Target, an SMI1/KNR4 family protein from Pseudomonadota: MEGGRDGQFWCKGARNAAQTPRFHHRKPGMTKPYLYDASILPKDFTLPKSYVELALSQNQPDLSPWELLFLDVPRSSSYYGAMLQRYPDKPLVPFAIANDESGLFNDGYVVLACFDGNDKSGNPTIYYHDYGSDQHVHWSDRYCIPNFDEWLRVEGEESARYKASRAEDDSI

Starting binder, a nanobody of 115 residues: EVQLVESGGGLVQAGESLRLSCAASGSNSRRLMMGWYRQPPGKQREGVAAIYLFGWTEYAESVKGRFAISKANAKNTVYLQMNSLRPEDTAVYYCKVTTFAGSYWGQGTQVTVSS

This is the structural model for those sequences.
Amino acid sequence: MEGGRDGQFWCKGARNAAQTPRFHHRKPGMTKPYLYDASILPKDFTLPKSYVELALSQNQPDLSPWELLFLDVPRSSSYYGAMLQRYPDKPLVPFAIANDESGLFNDGYVVLACFDGNDKSGNPTIYYHDYGSDQHVHWSDRYCIPNFDEWLRVEGEESARYKASRAEDDSI
Amino acid sequence: EVQLVESGGGLVQAGESLRLSCAASGSNSRRLMMGWYRQPPGKQREGVAAIYLFGWTEYAESVKGRFAISKANAKNTVYLQMNSLRPEDTAVYYCKVTTFAGSYWGQGTQVTVSS
């Protein structure tokens, strides 16, 4: 019975790393990145090395409509608190938010991209929380991305499509 | 809620091709992943192919090189092109769609490959 579910059928599958997201130069005077206090992160959880390196980098990706939360301390803390309350047995650690008022992305509903706080590997699986839904689906049936590097590649490609759609829509 | 309707199944001879379609309706949420699973007679359901929102694909080893998954976002439809069919591909094929809101399954379409 329990062996018959597999909502994460492709979650751990290998992926080709053929593409990288576009990058832009970090704006001068930006706030020091927030990487969470280790004391509030899940026990033995480690942020991915590539995420930390990105947070400290001069080169920042343009992942519109996604915004990386390490530049927004109040939102990081607030959404982390919300995820701990919502999913007490599977703490999600938010790292990006999409809040696309144009409606082209996720019909305009807010969505969080989060690290699985129960994944202690140092390269955690990524899940999403969609504020536009009840999300009653069992974790085995939830969509996920294997790690942060793959999230960057996948969302960079989708961001390019989003930006193309915005340019076409705005020209009307 | 998302509703899924599969079509394109049927009876074919080994070596022939079929194209399955899965039309999605009833949701405004963007799809994160669309995929095909199959249940062979007397066996557990197994994954066949997946296409993610952002364009990359994955395949079960047994179908790699023979099957191709694709999607038409404007029609909210995912396709499975099945070439060089074998008797062991005989199964009920199910569409699965994952959105930020959750995962949804189709009713299934029978594919029978005779030798």

Numbering runs sequentially along each chain, without an antibody scheme. The site combines the target's loop residues Trp10, Asn106 and Tyr143, strand residues Val111, Tyr128 and Asp130, and a helix bearing Val154 and Glu158. The binder meets it mainly through its three binding loops, CDR1, CDR2 and CDR3.

Structures and outcomes alike are computed, with nothing measured in a lab. Each round changes the template, the best binder so far, and is compared with it.

What happens when tyrosine 52 to leucine and glutamate 58 to leucine are made together in CDR2?

Prediction: The variant ranks lower, and the template stays. The binder's Tyr52 had packed against the target's Trp10 and Tyr143 and hydrogen-bonded to the Trp10 backbone, while its Glu58 only grazed the surface. Leucine cannot supply that bond, a possible cause, but the variant has no reliable placement to inspect.

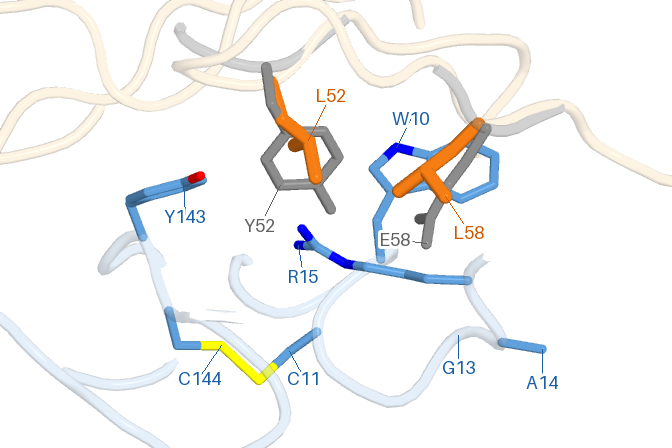
Tyrosine 52 and glutamate 58 to leucine, overlaid on the earlier pose near the target's Trp10, Arg15 and Tyr143, with old side chains gray, new ones orange and target residues blue. The close-ups each come from a single predicted structure, whose polar contacts are dashed; the text follows the consensus of the predictions, so the two can differ.

How does serine 29 to arginine, in CDR1, fare?

Prediction: This design ranks far higher and becomes the template. Serine scarcely reached the target. Arginine forms a salt bridge with the target's Asp130, packs against Tyr109 and hydrogen-bonds to the Gly132 backbone. Its length and positive charge appear well suited to this acidic spot.

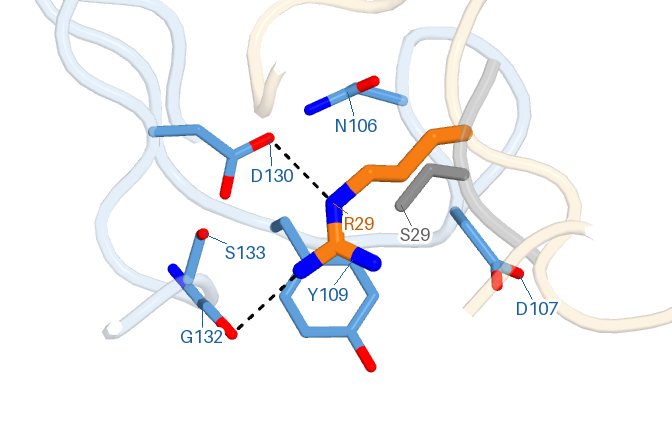
Serine 29 to arginine, with the target's Tyr109, Asp130 and Gly132.

What comes of leucine 32 to isoleucine in CDR1, paired with glycine 102 to lysine in CDR3?

Prediction: A weaker binder is expected, so neither change is kept. Isoleucine rests on the target's Tyr143 as leucine did, and lysine packs against the target's Val137, which glycine only brushed. However, the binder shifts, and its Asn28 loses hold of the target's Asp107. Either change could be responsible.

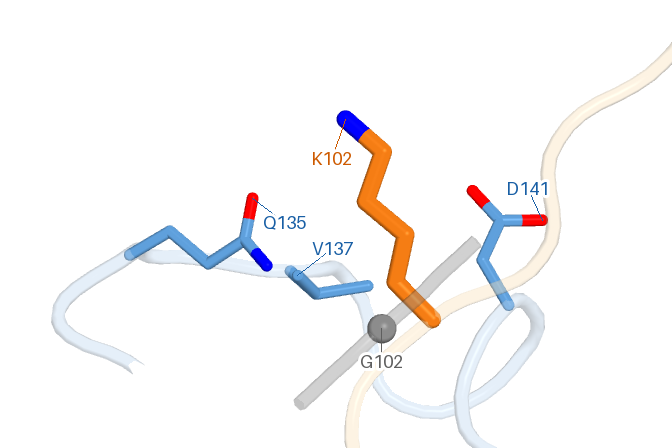
Glycine 102 to lysine, with the target's Gln135, Val137 and Asp141.

Where does the binder stand with arginine 30 to tyrosine in CDR1 and tyrosine 52 to arginine in CDR2?

Prediction: It ranks about level with the template, which remains. Tyrosine at 30 keeps the packing on the target's Phe105 and Asn106 but gives up salt bridges to Glu155 and Glu158. Arginine at 52 leaves the target's Phe9 and Trp10, bridges to Glu155 and hydrogen-bonds to Tyr143. The pose moves, breaking the salt bridge of the binder's Arg29. Gains and losses may roughly cancel.

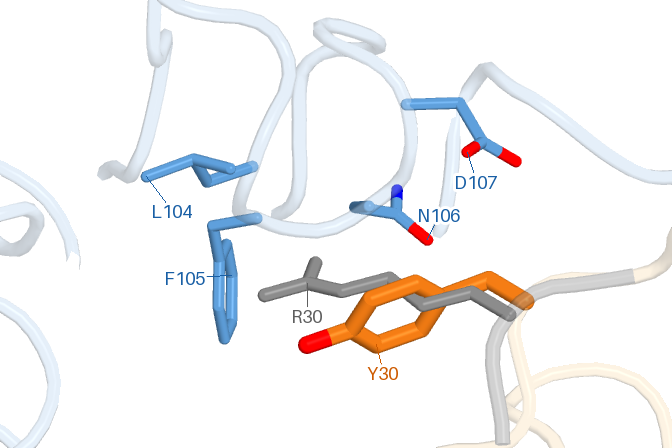
Arginine 30 to tyrosine, with the old binder overlaid on the new pose beside the target's Phe105 and Asn106.

What about tryptophan 56 to histidine in CDR2, together with glycine 102 to lysine in CDR3?

Prediction: The pair is expected to make a stronger binder, and both changes enter the template. Tryptophan lay against the target's Arg15, whereas the smaller histidine lies against Trp10. Lysine again reaches the target's Val137 and now hydrogen-bonds to Gln135. Both new contacts could help, and the credit cannot be divided.

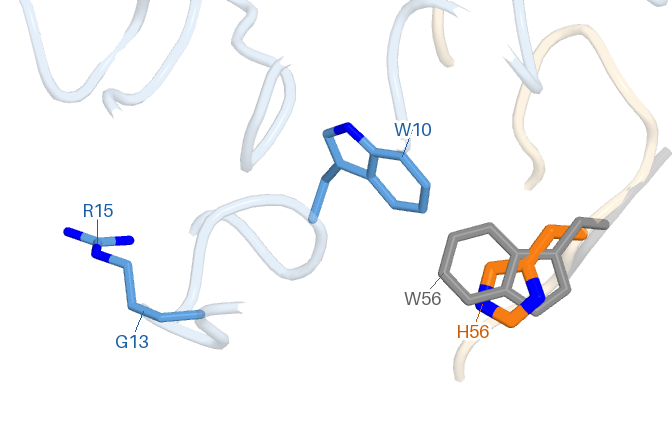
Tryptophan 56 to histidine, with the target's Trp10 and Arg15.

How do arginine 30 to lysine in CDR1 and serine 103 to glutamate in CDR3 affect the ranking?

Prediction: The variant ranks much lower and is dropped. Though still positive, lysine loses arginine's salt bridges to the target's Glu155 and Glu158, keeping only its packing on Asn106 as the binder shifts. Position 103 still bonds to the backbone of the target's Asp141, but glutamate brings a negative charge toward that acidic residue, which may add to the cost.

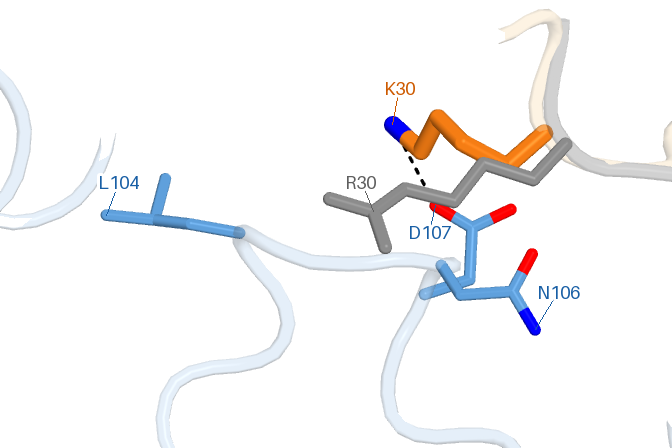
Arginine 30 to lysine, with the old binder overlaid on the new pose near the target's Leu104, Asn106 and Asp107.

What does leucine 32 to isoleucine do on its own?

Prediction: It ranks lower, leaving the template as it is. Both side chains pack on the target's Tyr143, but the pose moves, and the binder's Arg30 loses its salt bridge to the target's Glu155. Isoleucine branches closer to the backbone, which may alter how CDR1 sits.

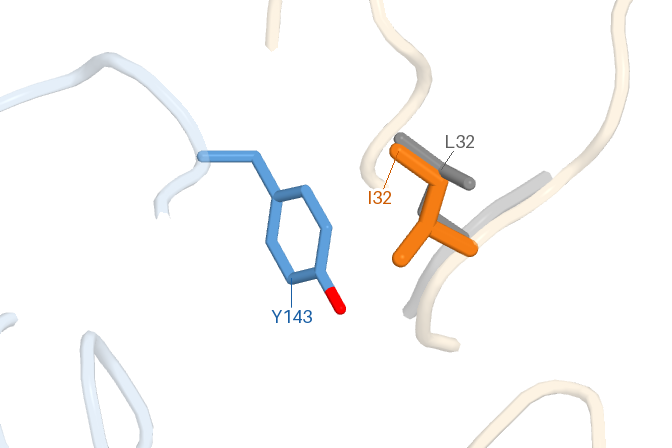
Leucine 32 to isoleucine, with the target's Tyr143.

What follows from alanine 50 to valine in CDR2 and phenylalanine 100 to isoleucine in CDR3?

Prediction: A much weaker binder is expected, and the template holds. Valine touches the target's Phe9 just as alanine did. Phenylalanine sat in a pocket formed by the target's Trp66, Phe105, Asn106, Val111, Tyr128 and Asp130. Isoleucine loses Trp66, Phe105 and Asn106, though its backbone gains a hydrogen bond to Gln135. An underfilled pocket is a plausible cause, but valine may contribute.

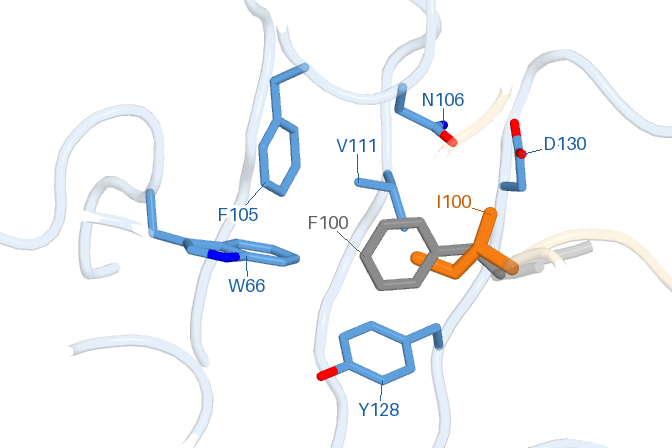
Phenylalanine 100 to isoleucine, with the target's Trp66, Phe105, Val111 and Tyr128.

How does the binder respond to asparagine 28 to threonine in CDR1?

Prediction: It ranks far lower, so asparagine stays. Asparagine packed against the target's Asp107 and hydrogen-bonded to it through its own backbone, while threonine hardly makes contact. The binder shifts, and its Arg30 loses a backbone bond to the target's Asn106. Asparagine may support a loop shape that the branched threonine disfavors.

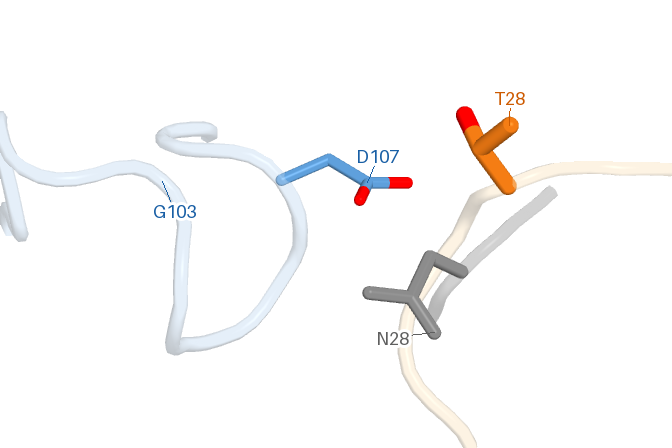
Asparagine 28 to threonine, with the target's Gly103 and Asp107.

What is the effect of threonine 98 to serine in CDR3?

Prediction: The ranking is essentially unchanged, and the change is not adopted. Serine lacks threonine's methyl group but still packs on the target's Tyr143. In a shifted pose, the binder's Ser27 and Asn28 release the target's Asp107, while its Tyr52 picks up the target's Val154 and Glu158, apparently an even trade.

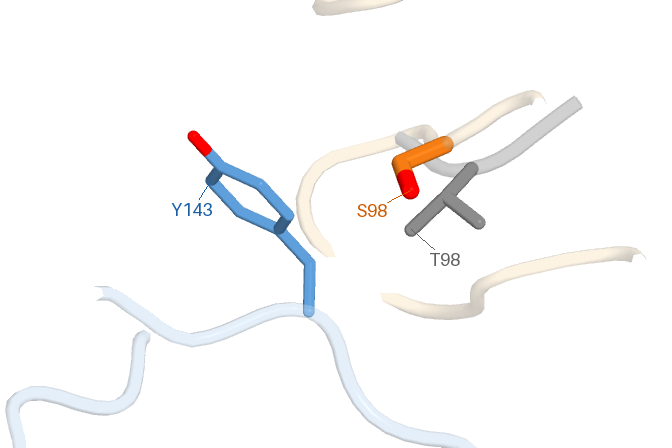
Threonine 98 to serine, with the target's Tyr143.

What if leucine 32 to isoleucine is combined with tyrosine 52 to isoleucine?

Prediction: This variant is expected to be a far weaker binder and is set aside. Position 32 still meets the target's Tyr143. Position 52 loses tyrosine's hydrogen bond and its packing on the target's Trp10 and Tyr143, with nothing lasting in their place. Since the change at 32 cost less alone, the shorter, nonpolar side chain at 52 probably deepens the loss.

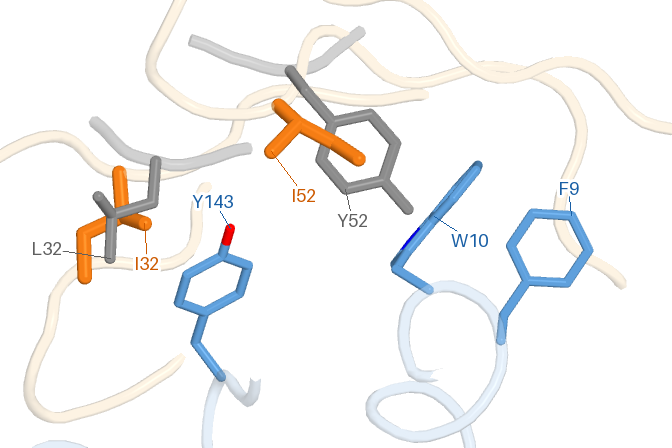
Leucine 32 and tyrosine 52 to isoleucine, with the target's Phe9, Trp10 and Tyr143.

How do phenylalanine 54 to tryptophan and glutamate 58 to tyrosine, both in CDR2, compare with the template?

Prediction: They rank about the same and are not carried forward. Tryptophan keeps phenylalanine's contact with the target's Val154 and adds Tyr143 and Ile145. Tyrosine keeps glutamate's contact with the target's Phe9 and adds Trp10. The contacts do not explain why this extra packing brings no gain.

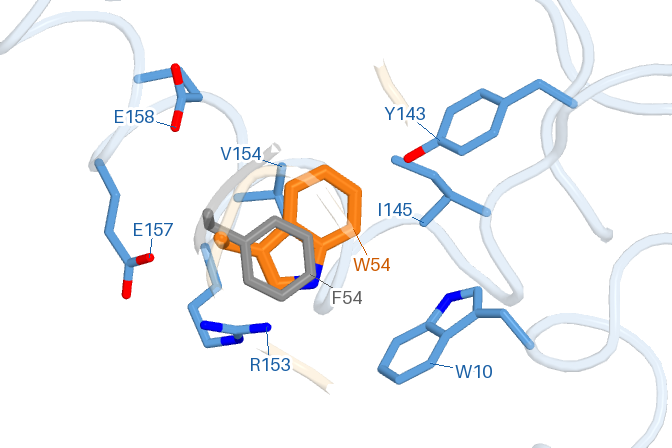
Phenylalanine 54 to tryptophan, with the target's Tyr143, Ile145 and Val154.

What results from arginine 29 to aspartate and arginine 30 to aspartate in CDR1?

Prediction: The design ranks far below the template, which is retained. The binder's Arg29 had paired with the target's Asp130, and its Arg30 with the target's Glu155 and Glu158. No dependable pose emerges for the variant, but these acidic residues would likely repel the aspartates.

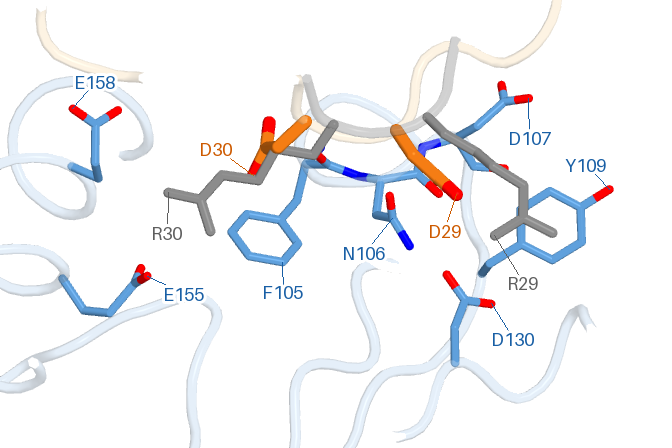
Arginines 29 and 30 to aspartate, overlaid on the earlier pose near the target's Asp130, Glu155 and Glu158.

What happens when threonine 98 to serine accompanies phenylalanine 100 to tryptophan in CDR3?

Prediction: A much stronger binder is expected, and both changes join the template. Position 98 stays on the target's Tyr143. Tryptophan keeps all of phenylalanine's pocket contacts and reaches Tyr143 too. The binder shifts away from the target's Asp107, and its Arg29 gains a hydrogen bond to the target's Asn106. Serine alone made no real difference, so the gain probably comes from the larger ring system filling the pocket.

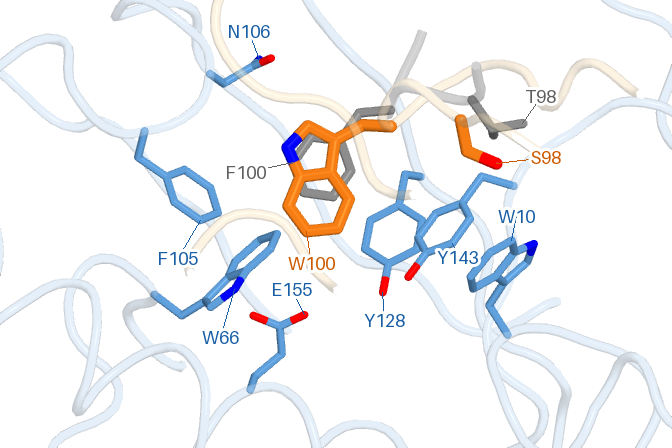
Threonine 98 to serine and phenylalanine 100 to tryptophan, with the target's Trp66, Phe105, Tyr128 and Tyr143.

How does tryptophan 100 to leucine fare?

Prediction: It ranks much lower, and tryptophan remains. Of the pocket residues tryptophan touched, leucine keeps only the target's Tyr128 and Asp130. CDR1 regains the target's Asp107 in a shifted pose, but this does not compensate. Like isoleucine earlier, leucine seems too small for this largely aromatic pocket.

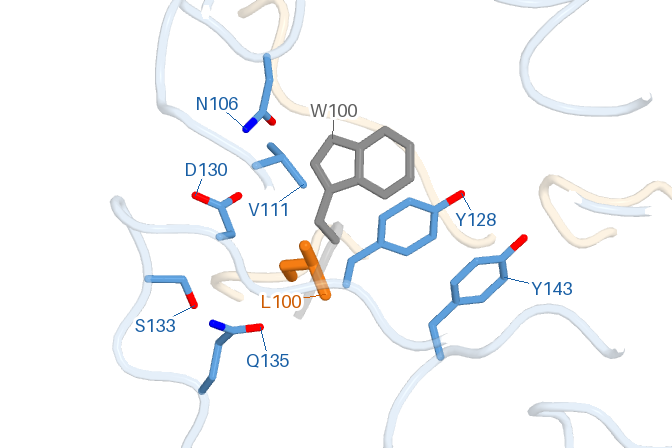
Tryptophan 100 to leucine, with the target's Val111, Tyr128, Asp130 and Tyr143.

What comes of arginine 29 to tryptophan in CDR1 with tyrosine 52 to proline in CDR2?

Prediction: The variant is expected to be a much weaker binder, so the template stands. Arginine had bonded to the target's Asn106, Asp130 and Gly132, while tyrosine had bonded to the Phe9 backbone and packed on Trp10, Val154 and Glu158. The variant cannot be placed with confidence. Tryptophan has no charge for a salt bridge and proline may distort CDR2, so either could be at fault.

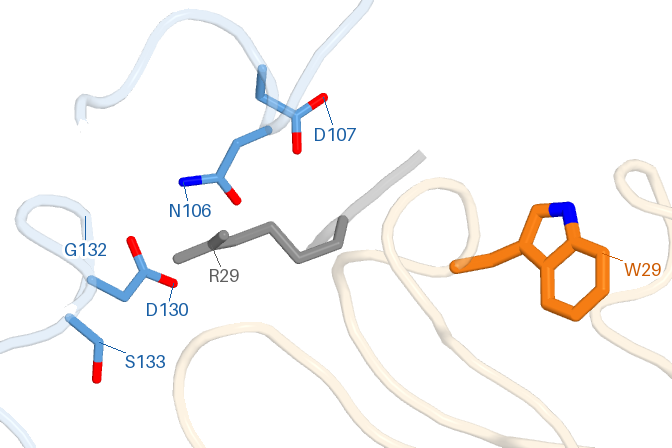
Arginine 29 to tryptophan, overlaid on the earlier pose near the target's Asn106, Asp130 and Gly132.

The best design overall carries serine 29 to arginine, tryptophan 56 to histidine, threonine 98 to serine, phenylalanine 100 to tryptophan and glycine 102 to lysine. It ranks far higher than the starting binder, and its interface is predicted with confidence.

Final sequence: EVQLVESGGGLVQAGESLRLSCAASGSNRRRLMMGWYRQPPGKQREGVAAIYLFGHTEYAESVKGRFAISKANAKNTVYLQMNSLRPEDTAVYYCKVSTWAKSYWGQGTQVTVSS

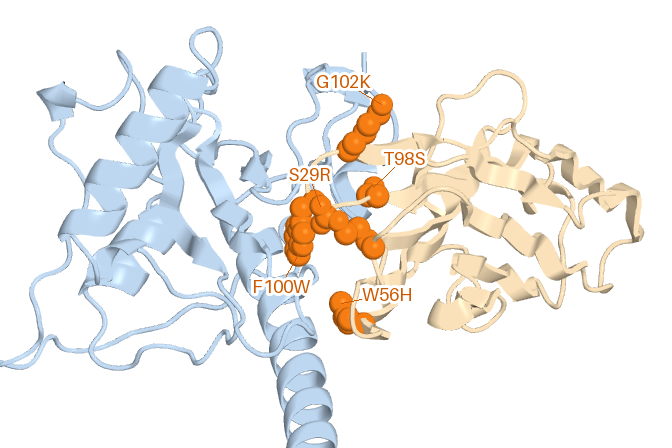
The whole final complex, with the target pale blue, the binder pale orange and side chains that differ from the start as orange spheres.

For this target, the predictions most clearly favor a large aromatic side chain at binder position 100, ideally tryptophan, in the pocket bounded by the target's Trp66, Phe105, Tyr128 and Tyr143. They also favor arginine at binder position 29, pairing with the target's Asp130.

At binder position 52, they favor a long side chain that can hydrogen-bond: tyrosine, although arginine is tolerated alongside tyrosine at 30. The binder's Phe54 and His56 finish against the target helix around Glu158, and its Lys102 against the target's Val137, though His56 and Lys102 gain only as a pair. Serine or threonine serves at binder position 98.

The predictions disfavor small aliphatic side chains at binder position 100, acidic residues at 29 and 30 together, threonine at 28 and isoleucine at 32. Every variant with leucine, isoleucine or proline at 52 also ranks lower, although each carries a second change.